Q: The target is a MerR family transcriptional regulator from Lactobacillales.

Target sequence: MTKTYKISEISSLTGLSVTTLHYYEDLDLLKPQHSDSNCHEFTEQDLAWLDFIKRALATGMPLAKIQEYAKLREQGDATIIQRIGLLVEQERVLRGQIAELEAHLDFILQKKHGYYDHLQKNSER

Starting binder sequence: SRAFRLAARFLRRFRREYEEEIGHPIAPEDVARAEALLNSGLYPQLVVHLESLMEAGTERAAQ

A: All structures and effects on binding described here come from a structure prediction model, not from laboratory measurements.

Q: What happens in the first step, which swaps E to L at binder position 17?

A: Predicted affinity decreases sharply. In helix 1 of the binder, E17 hydrogen-bonds to the backbone of target V18 and T19 and to the T19 side chain. Leucine has no polar group to make those bonds, and the variant cannot be placed reliably on the target. A greasy side chain may be a poor neighbor for this polar patch. The starting sequence remains the working design.

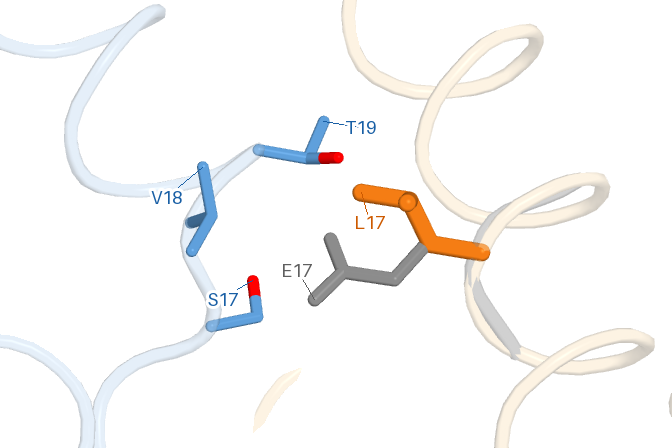
E to L at position 17, laid onto the earlier pose near target S17, V18 and T19, with the old side chain gray, the new one orange and target residues blue. The close-ups each come from a single predicted structure, whose polar contacts are dashed; a bond that most other predictions lack is treated as absent in the text.

Q: What about E to Y at the same position?

A: This variant is also expected to be a much weaker binder, and it is dropped. Its position on the target is uncertain. Tyrosine does carry a hydroxyl, but at the end of a bulky ring that probably fits poorly where glutamate meets target V18 and T19.

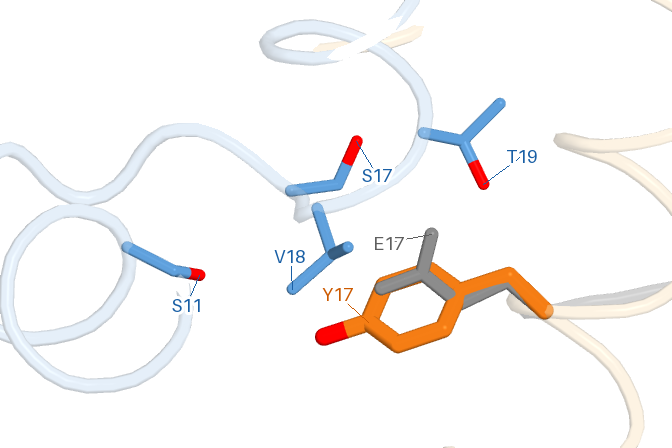
E to Y at position 17, overlaid on the earlier pose with target S11, S17, V18 and T19.

Q: How does E to Y at position 51 fare?

A: The modelled interface deteriorates severely, so E51 stays. From helix 3, this glutamate rests against target L16 and T20 and hydrogen-bonds to the S17 backbone and the S17 and T20 side chains. With tyrosine, no dependable binding arrangement emerges. A single hydroxyl is unlikely to replace a carboxylate that serves several partners at once.

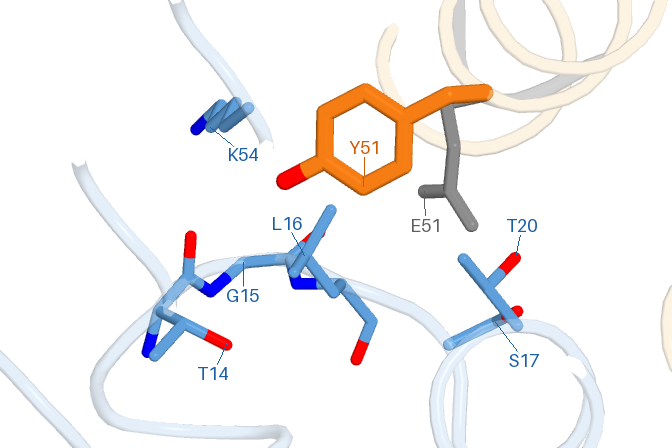
E to Y at position 51, superimposed on the earlier pose beside target G15, L16, S17 and T20.

Q: And P to V at position 44?

A: That swap is predicted to diminish binding and is set aside. Binder P44, in helix 3, lies against the hydrophobic target residues L57 and L63. Valine touches the same pair, so the contacts alone do not explain the loss. Its branched shape may be awkward this close to the target.

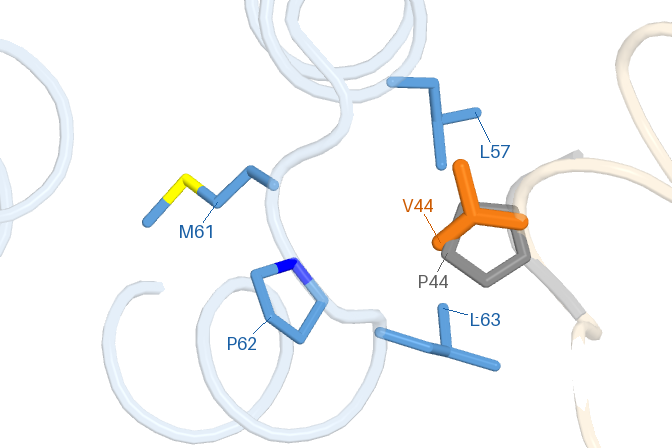
P to V at position 44, with target L57, M61, P62 and L63.

Q: What does F to W at position 10 do?

A: Predicted affinity decreases, and the working design keeps F10. This helix 1 ring sits against target T19, T20 and Y23. Tryptophan is also aromatic, but the variant has no trustworthy placement, perhaps because the fused rings are too broad for the space.

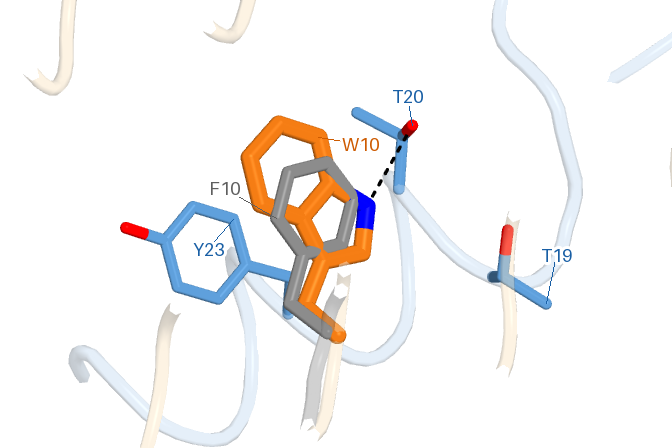
F to W at position 10, beside target T19, T20 and Y23.

Q: Suppose the swap is F to R at position 14?

A: The result is expected to be a far weaker binder, so F14 is retained. The phenylalanine, a turn along helix 1 from F10, leans on target T19. With arginine, it is unclear how the binder sits. A flexible, charged chain probably covers the threonine's methyl group less well than a flat nonpolar ring.

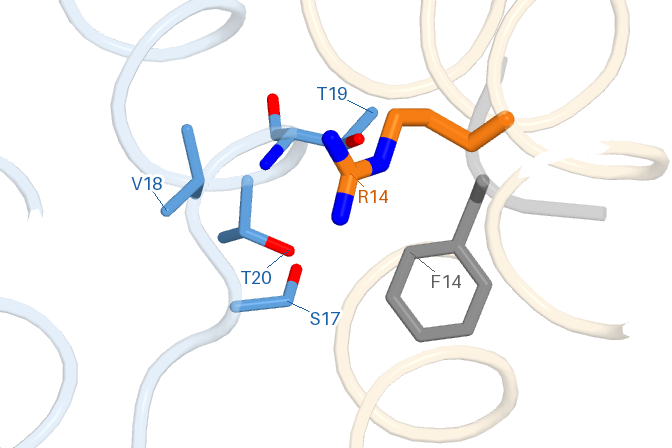
F to R at position 14, laid onto the earlier pose near target S17, V18, T19 and T20.

Q: What comes of R to N at position 13?

A: The modelled interface improves, and N13 enters the working design. At this helix 1 position, both arginine and asparagine only graze target T19, so no new contact accounts for the gain. Removing a long, positively charged side chain from the edge of the interface might help, but that is conjecture.

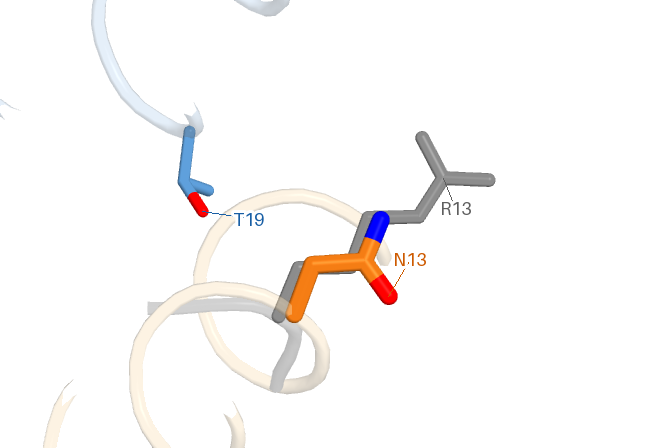
R to N at position 13, with target T19.

Q: With N13 in place, how does F to R at position 10 compare?

A: It is predicted to diminish binding greatly and is not kept. Phenylalanine offers a rigid face to target T19, T20 and Y23, whereas the arginine variant settles into no convincing position. Losing the ring and putting a charge into a packed spot could both contribute.

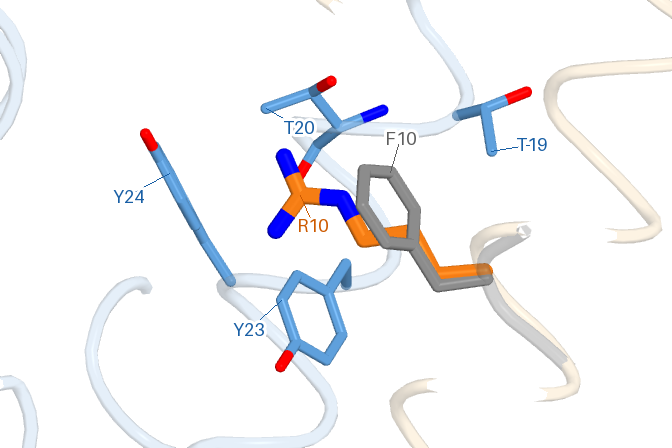
F to R at position 10, overlaid on the earlier pose with target T19, T20, Y23 and Y24.

Q: What is the effect of Y to F at position 43?

A: Predicted affinity decreases, so Y43 stays. Either ring reaches from helix 3 to target L63, and the contacts reveal no cause for the difference. Since only the hydroxyl is removed, it may matter for the residue's exposure to water or for the binder's own structure.

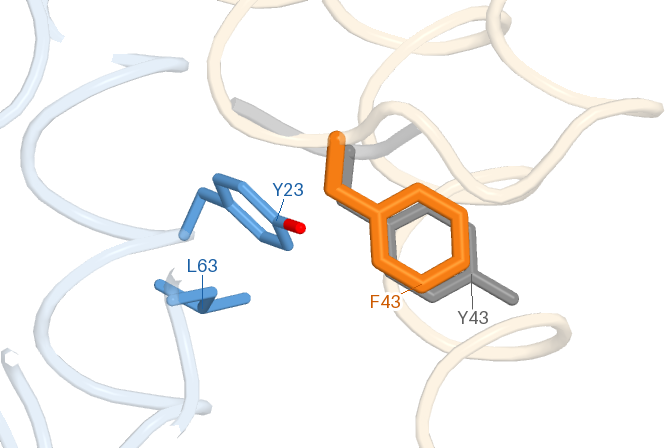
Y to F at position 43, near target Y23 and L63.

Q: How about F to L at position 10?

A: The modelled interface deteriorates badly, and the swap is discarded. Leucine is hydrophobic, yet the variant cannot be positioned with any certainty. This suggests that the surface formed by target T19, T20 and Y23 needs the reach and flatness of a ring as well as nonpolar character.

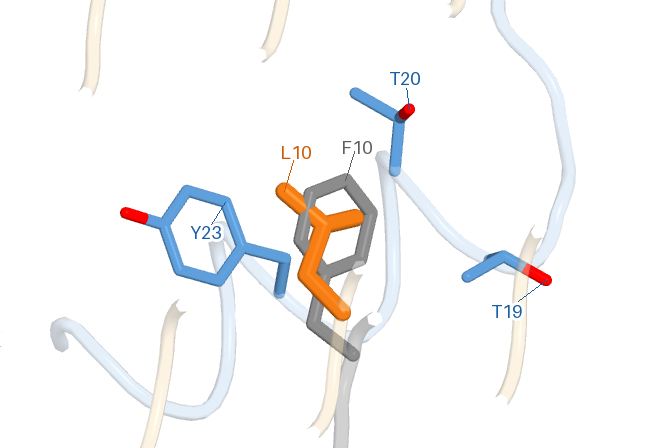
F to L at position 10, with target T19, T20 and Y23.

Q: And F to Y at position 10?

A: This swap is predicted to boost binding. Tyrosine preserves the packing against target T19, T20 and Y23 and adds a hydrogen bond to T20. It seems to suit a surface that is partly nonpolar and partly polar, keeping the shape of phenylalanine while offering the threonine a partner. Y10 joins N13 in the working design.

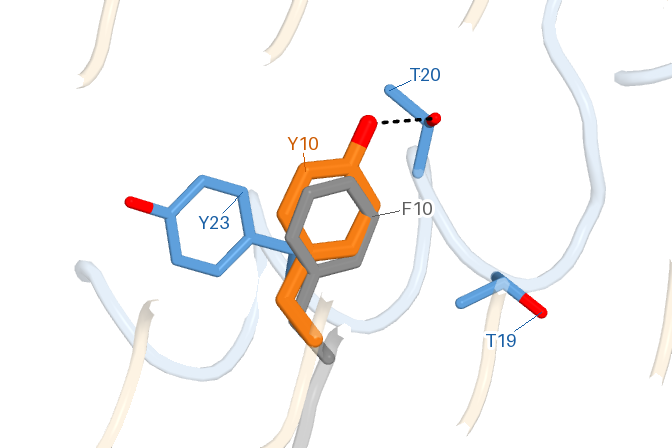
F to Y at position 10, alongside target T19, T20 and Y23.

Q: What happens with T to R at position 58?

A: Predicted affinity increases, and R58 is carried forward. Threonine at this helix 3 position makes no lasting contact with the target, while arginine hydrogen-bonds to the backbone of target G15, in a loop. Its length probably lets it span a gap that threonine cannot, extending the interface beside the patch held by binder E51.

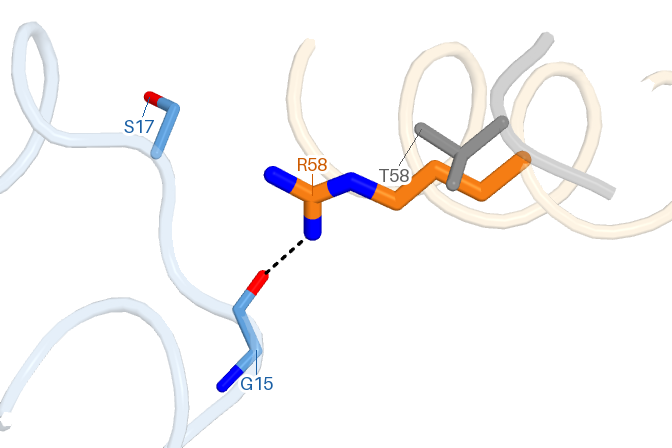
T to R at position 58, with target G15 and S17.

Q: Where does H to E at position 24 lead?

A: Predicted affinity is essentially unchanged, and the working design keeps H24. The position lies in a binder loop, where neither residue is in regular touch with the target. That distance is the likely reason an added negative charge matters so little.

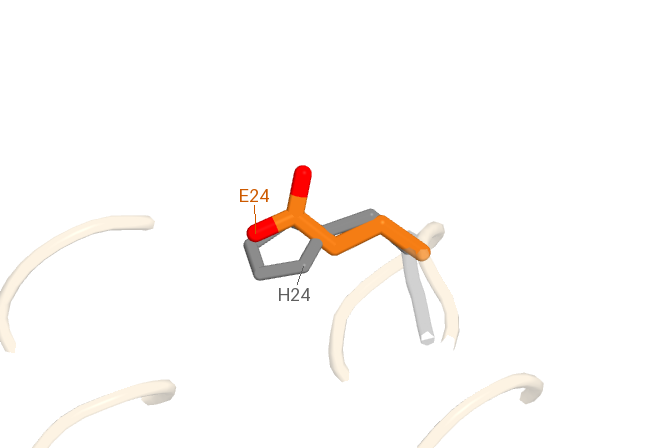
H to E at position 24, with no target residue near enough to be drawn.

Q: What about E to L at position 51?

A: The variant is expected to be a much weaker binder, so E51 remains. Leucine still lies against target L16 and T20, but the hydrogen bonds from this position to S17 and T20 vanish. Elsewhere, binder F14 loses contact with target S17, while binder E17 gains a hydrogen bond to S17 and packing against T19. Those gains evidently do not compensate. Together with the tyrosine result, this points to hydrogen bonding as the main contribution of E51.

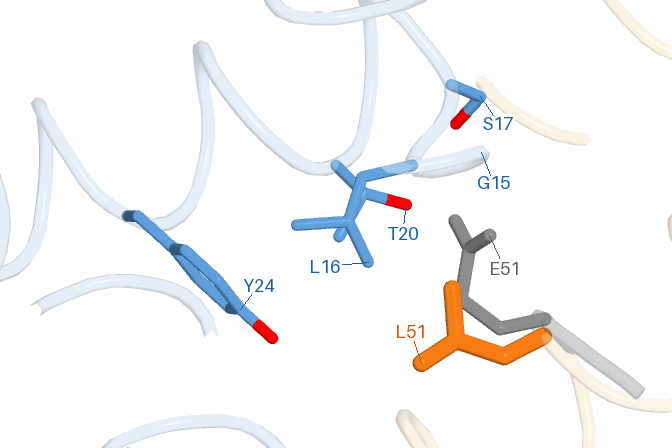
E to L at position 51, among target G15, L16, S17, T20 and Y24.

Q: How does P to G at position 44 turn out?

A: The modelled interface improves, and G44 is adopted. Going into this step, proline contacts target L57, P62 and L63. Glycine only brushes L57 and L63, and binder Y43 loses its contact with L63 too, so the gain is not explained by packing. Given the loss with valine, one possibility is that having no side chain here lets the rest of helix 3 sit more comfortably.

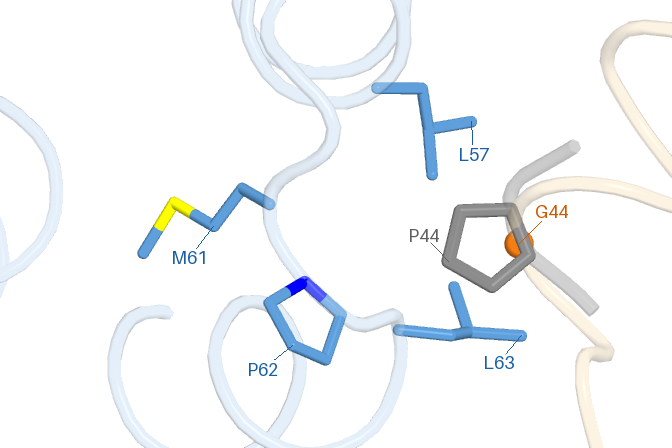
P to G at position 44, beside target L57, M61, P62 and L63.

Q: What follows from E to T at position 17?

A: The variant is expected to bind about as well as the working design, which keeps E17. Threonine retains a hydrogen bond to target T19 but gives up glutamate's bonds to the V18 and T19 backbone and its packing against S17 and V18. Binder F14 also parts from target S17. Those contacts appear dispensable in this version of the binder.

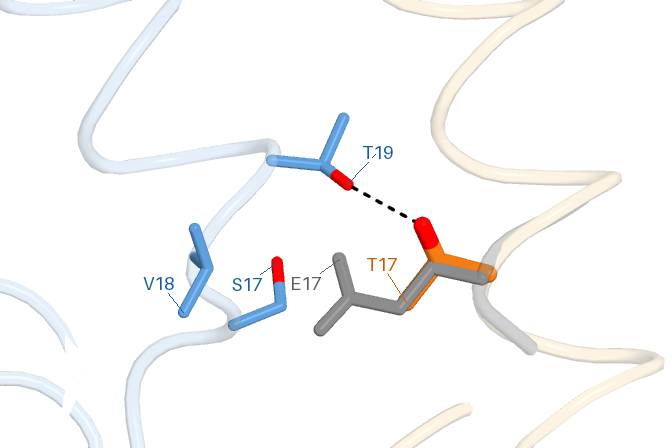
E to T at position 17, with target S17, V18 and T19.

Q: And N to Y at position 13?

A: The modelled interface holds roughly steady, so N13 stays. Tyrosine, like asparagine, only skims target T19. That two such different neutral residues fare alike suggests the earlier gain owes more to removing arginine than to adding asparagine.

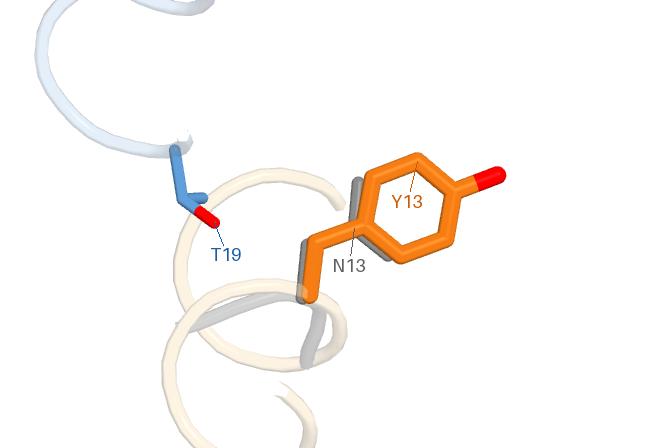
N to Y at position 13, near target T19.

Q: What does E to G at position 17 do?

A: Predicted affinity stays about level, and the swap is not taken up. Glycine keeps none of glutamate's contacts with target S17, V18 and T19, and binder F14 again loses touch with S17. Lost hydrogen bonds may therefore not be the whole reason for the large drops with leucine and tyrosine; their hydrophobic bulk could be to blame. However, those swaps are made in the starting sequence, and the changes adopted since may make the binder less reliant on E17.

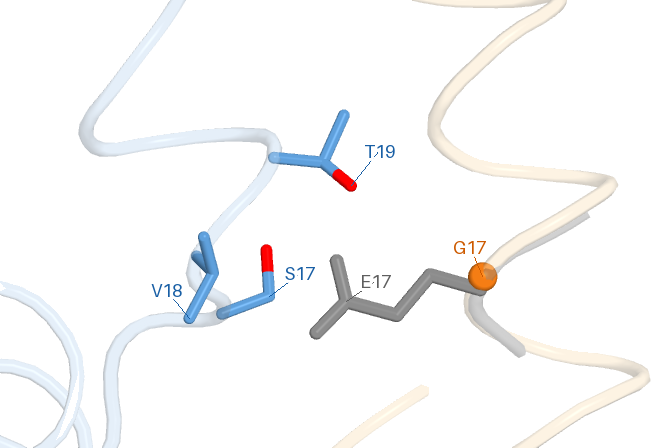
E to G at position 17, beside target S17, V18 and T19.

Q: Which design comes out best overall?

A: The working design, with F to Y at position 10, R to N at position 13, P to G at position 44 and T to R at position 58. It is expected to be a much stronger binder than the start, and its interface is predicted with confidence.

Final sequence: SRAFRLAARYLRNFRREYEEEIGHPIAPEDVARAEALLNSGLYGQLVVHLESLMEAGRERAAQ

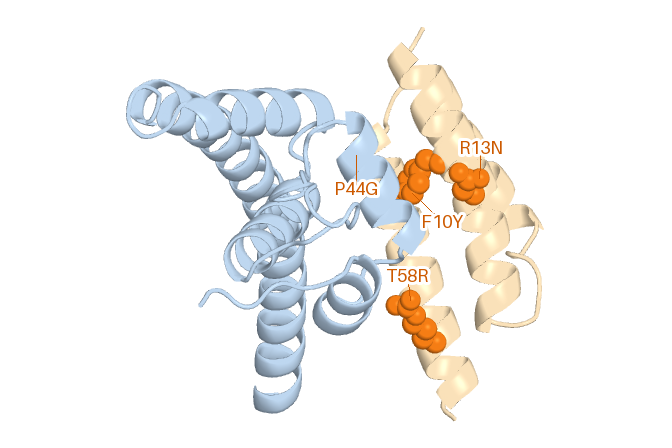
The whole final complex, with the target pale blue, the binder pale orange and the side chains that differ from the start as orange spheres.

Q: So what does this target want from a binder?

A: The predictions favor hydrogen bonds to the target stretch from G15 to T20, flanked by aromatic and nonpolar packing. On binder helix 1, that means tyrosine at position 10 against target T19, T20 and Y23, and phenylalanine at 14 against S17 and T19. On helix 3, it means glutamate at 51 bonding to target S17 and T20, and arginine at 58 reaching the G15 backbone. They also favor glycine at 44, a neutral residue at 13 and tyrosine at 43, though that last comparison is made with P44 present.

Other contacts persist without being varied: binder L6 lies against target D26, binder R9 forms a salt bridge with D26, and binder V47 and V48 cover target L57, with V47 also meeting Y23 and Y24. Binder position 17 takes glutamate, or threonine or glycine once the other swaps are in place.

The predictions argue against leucine or tyrosine at 17 or 51, arginine at 10, 13 or 14, leucine or tryptophan at 10, and valine at 44.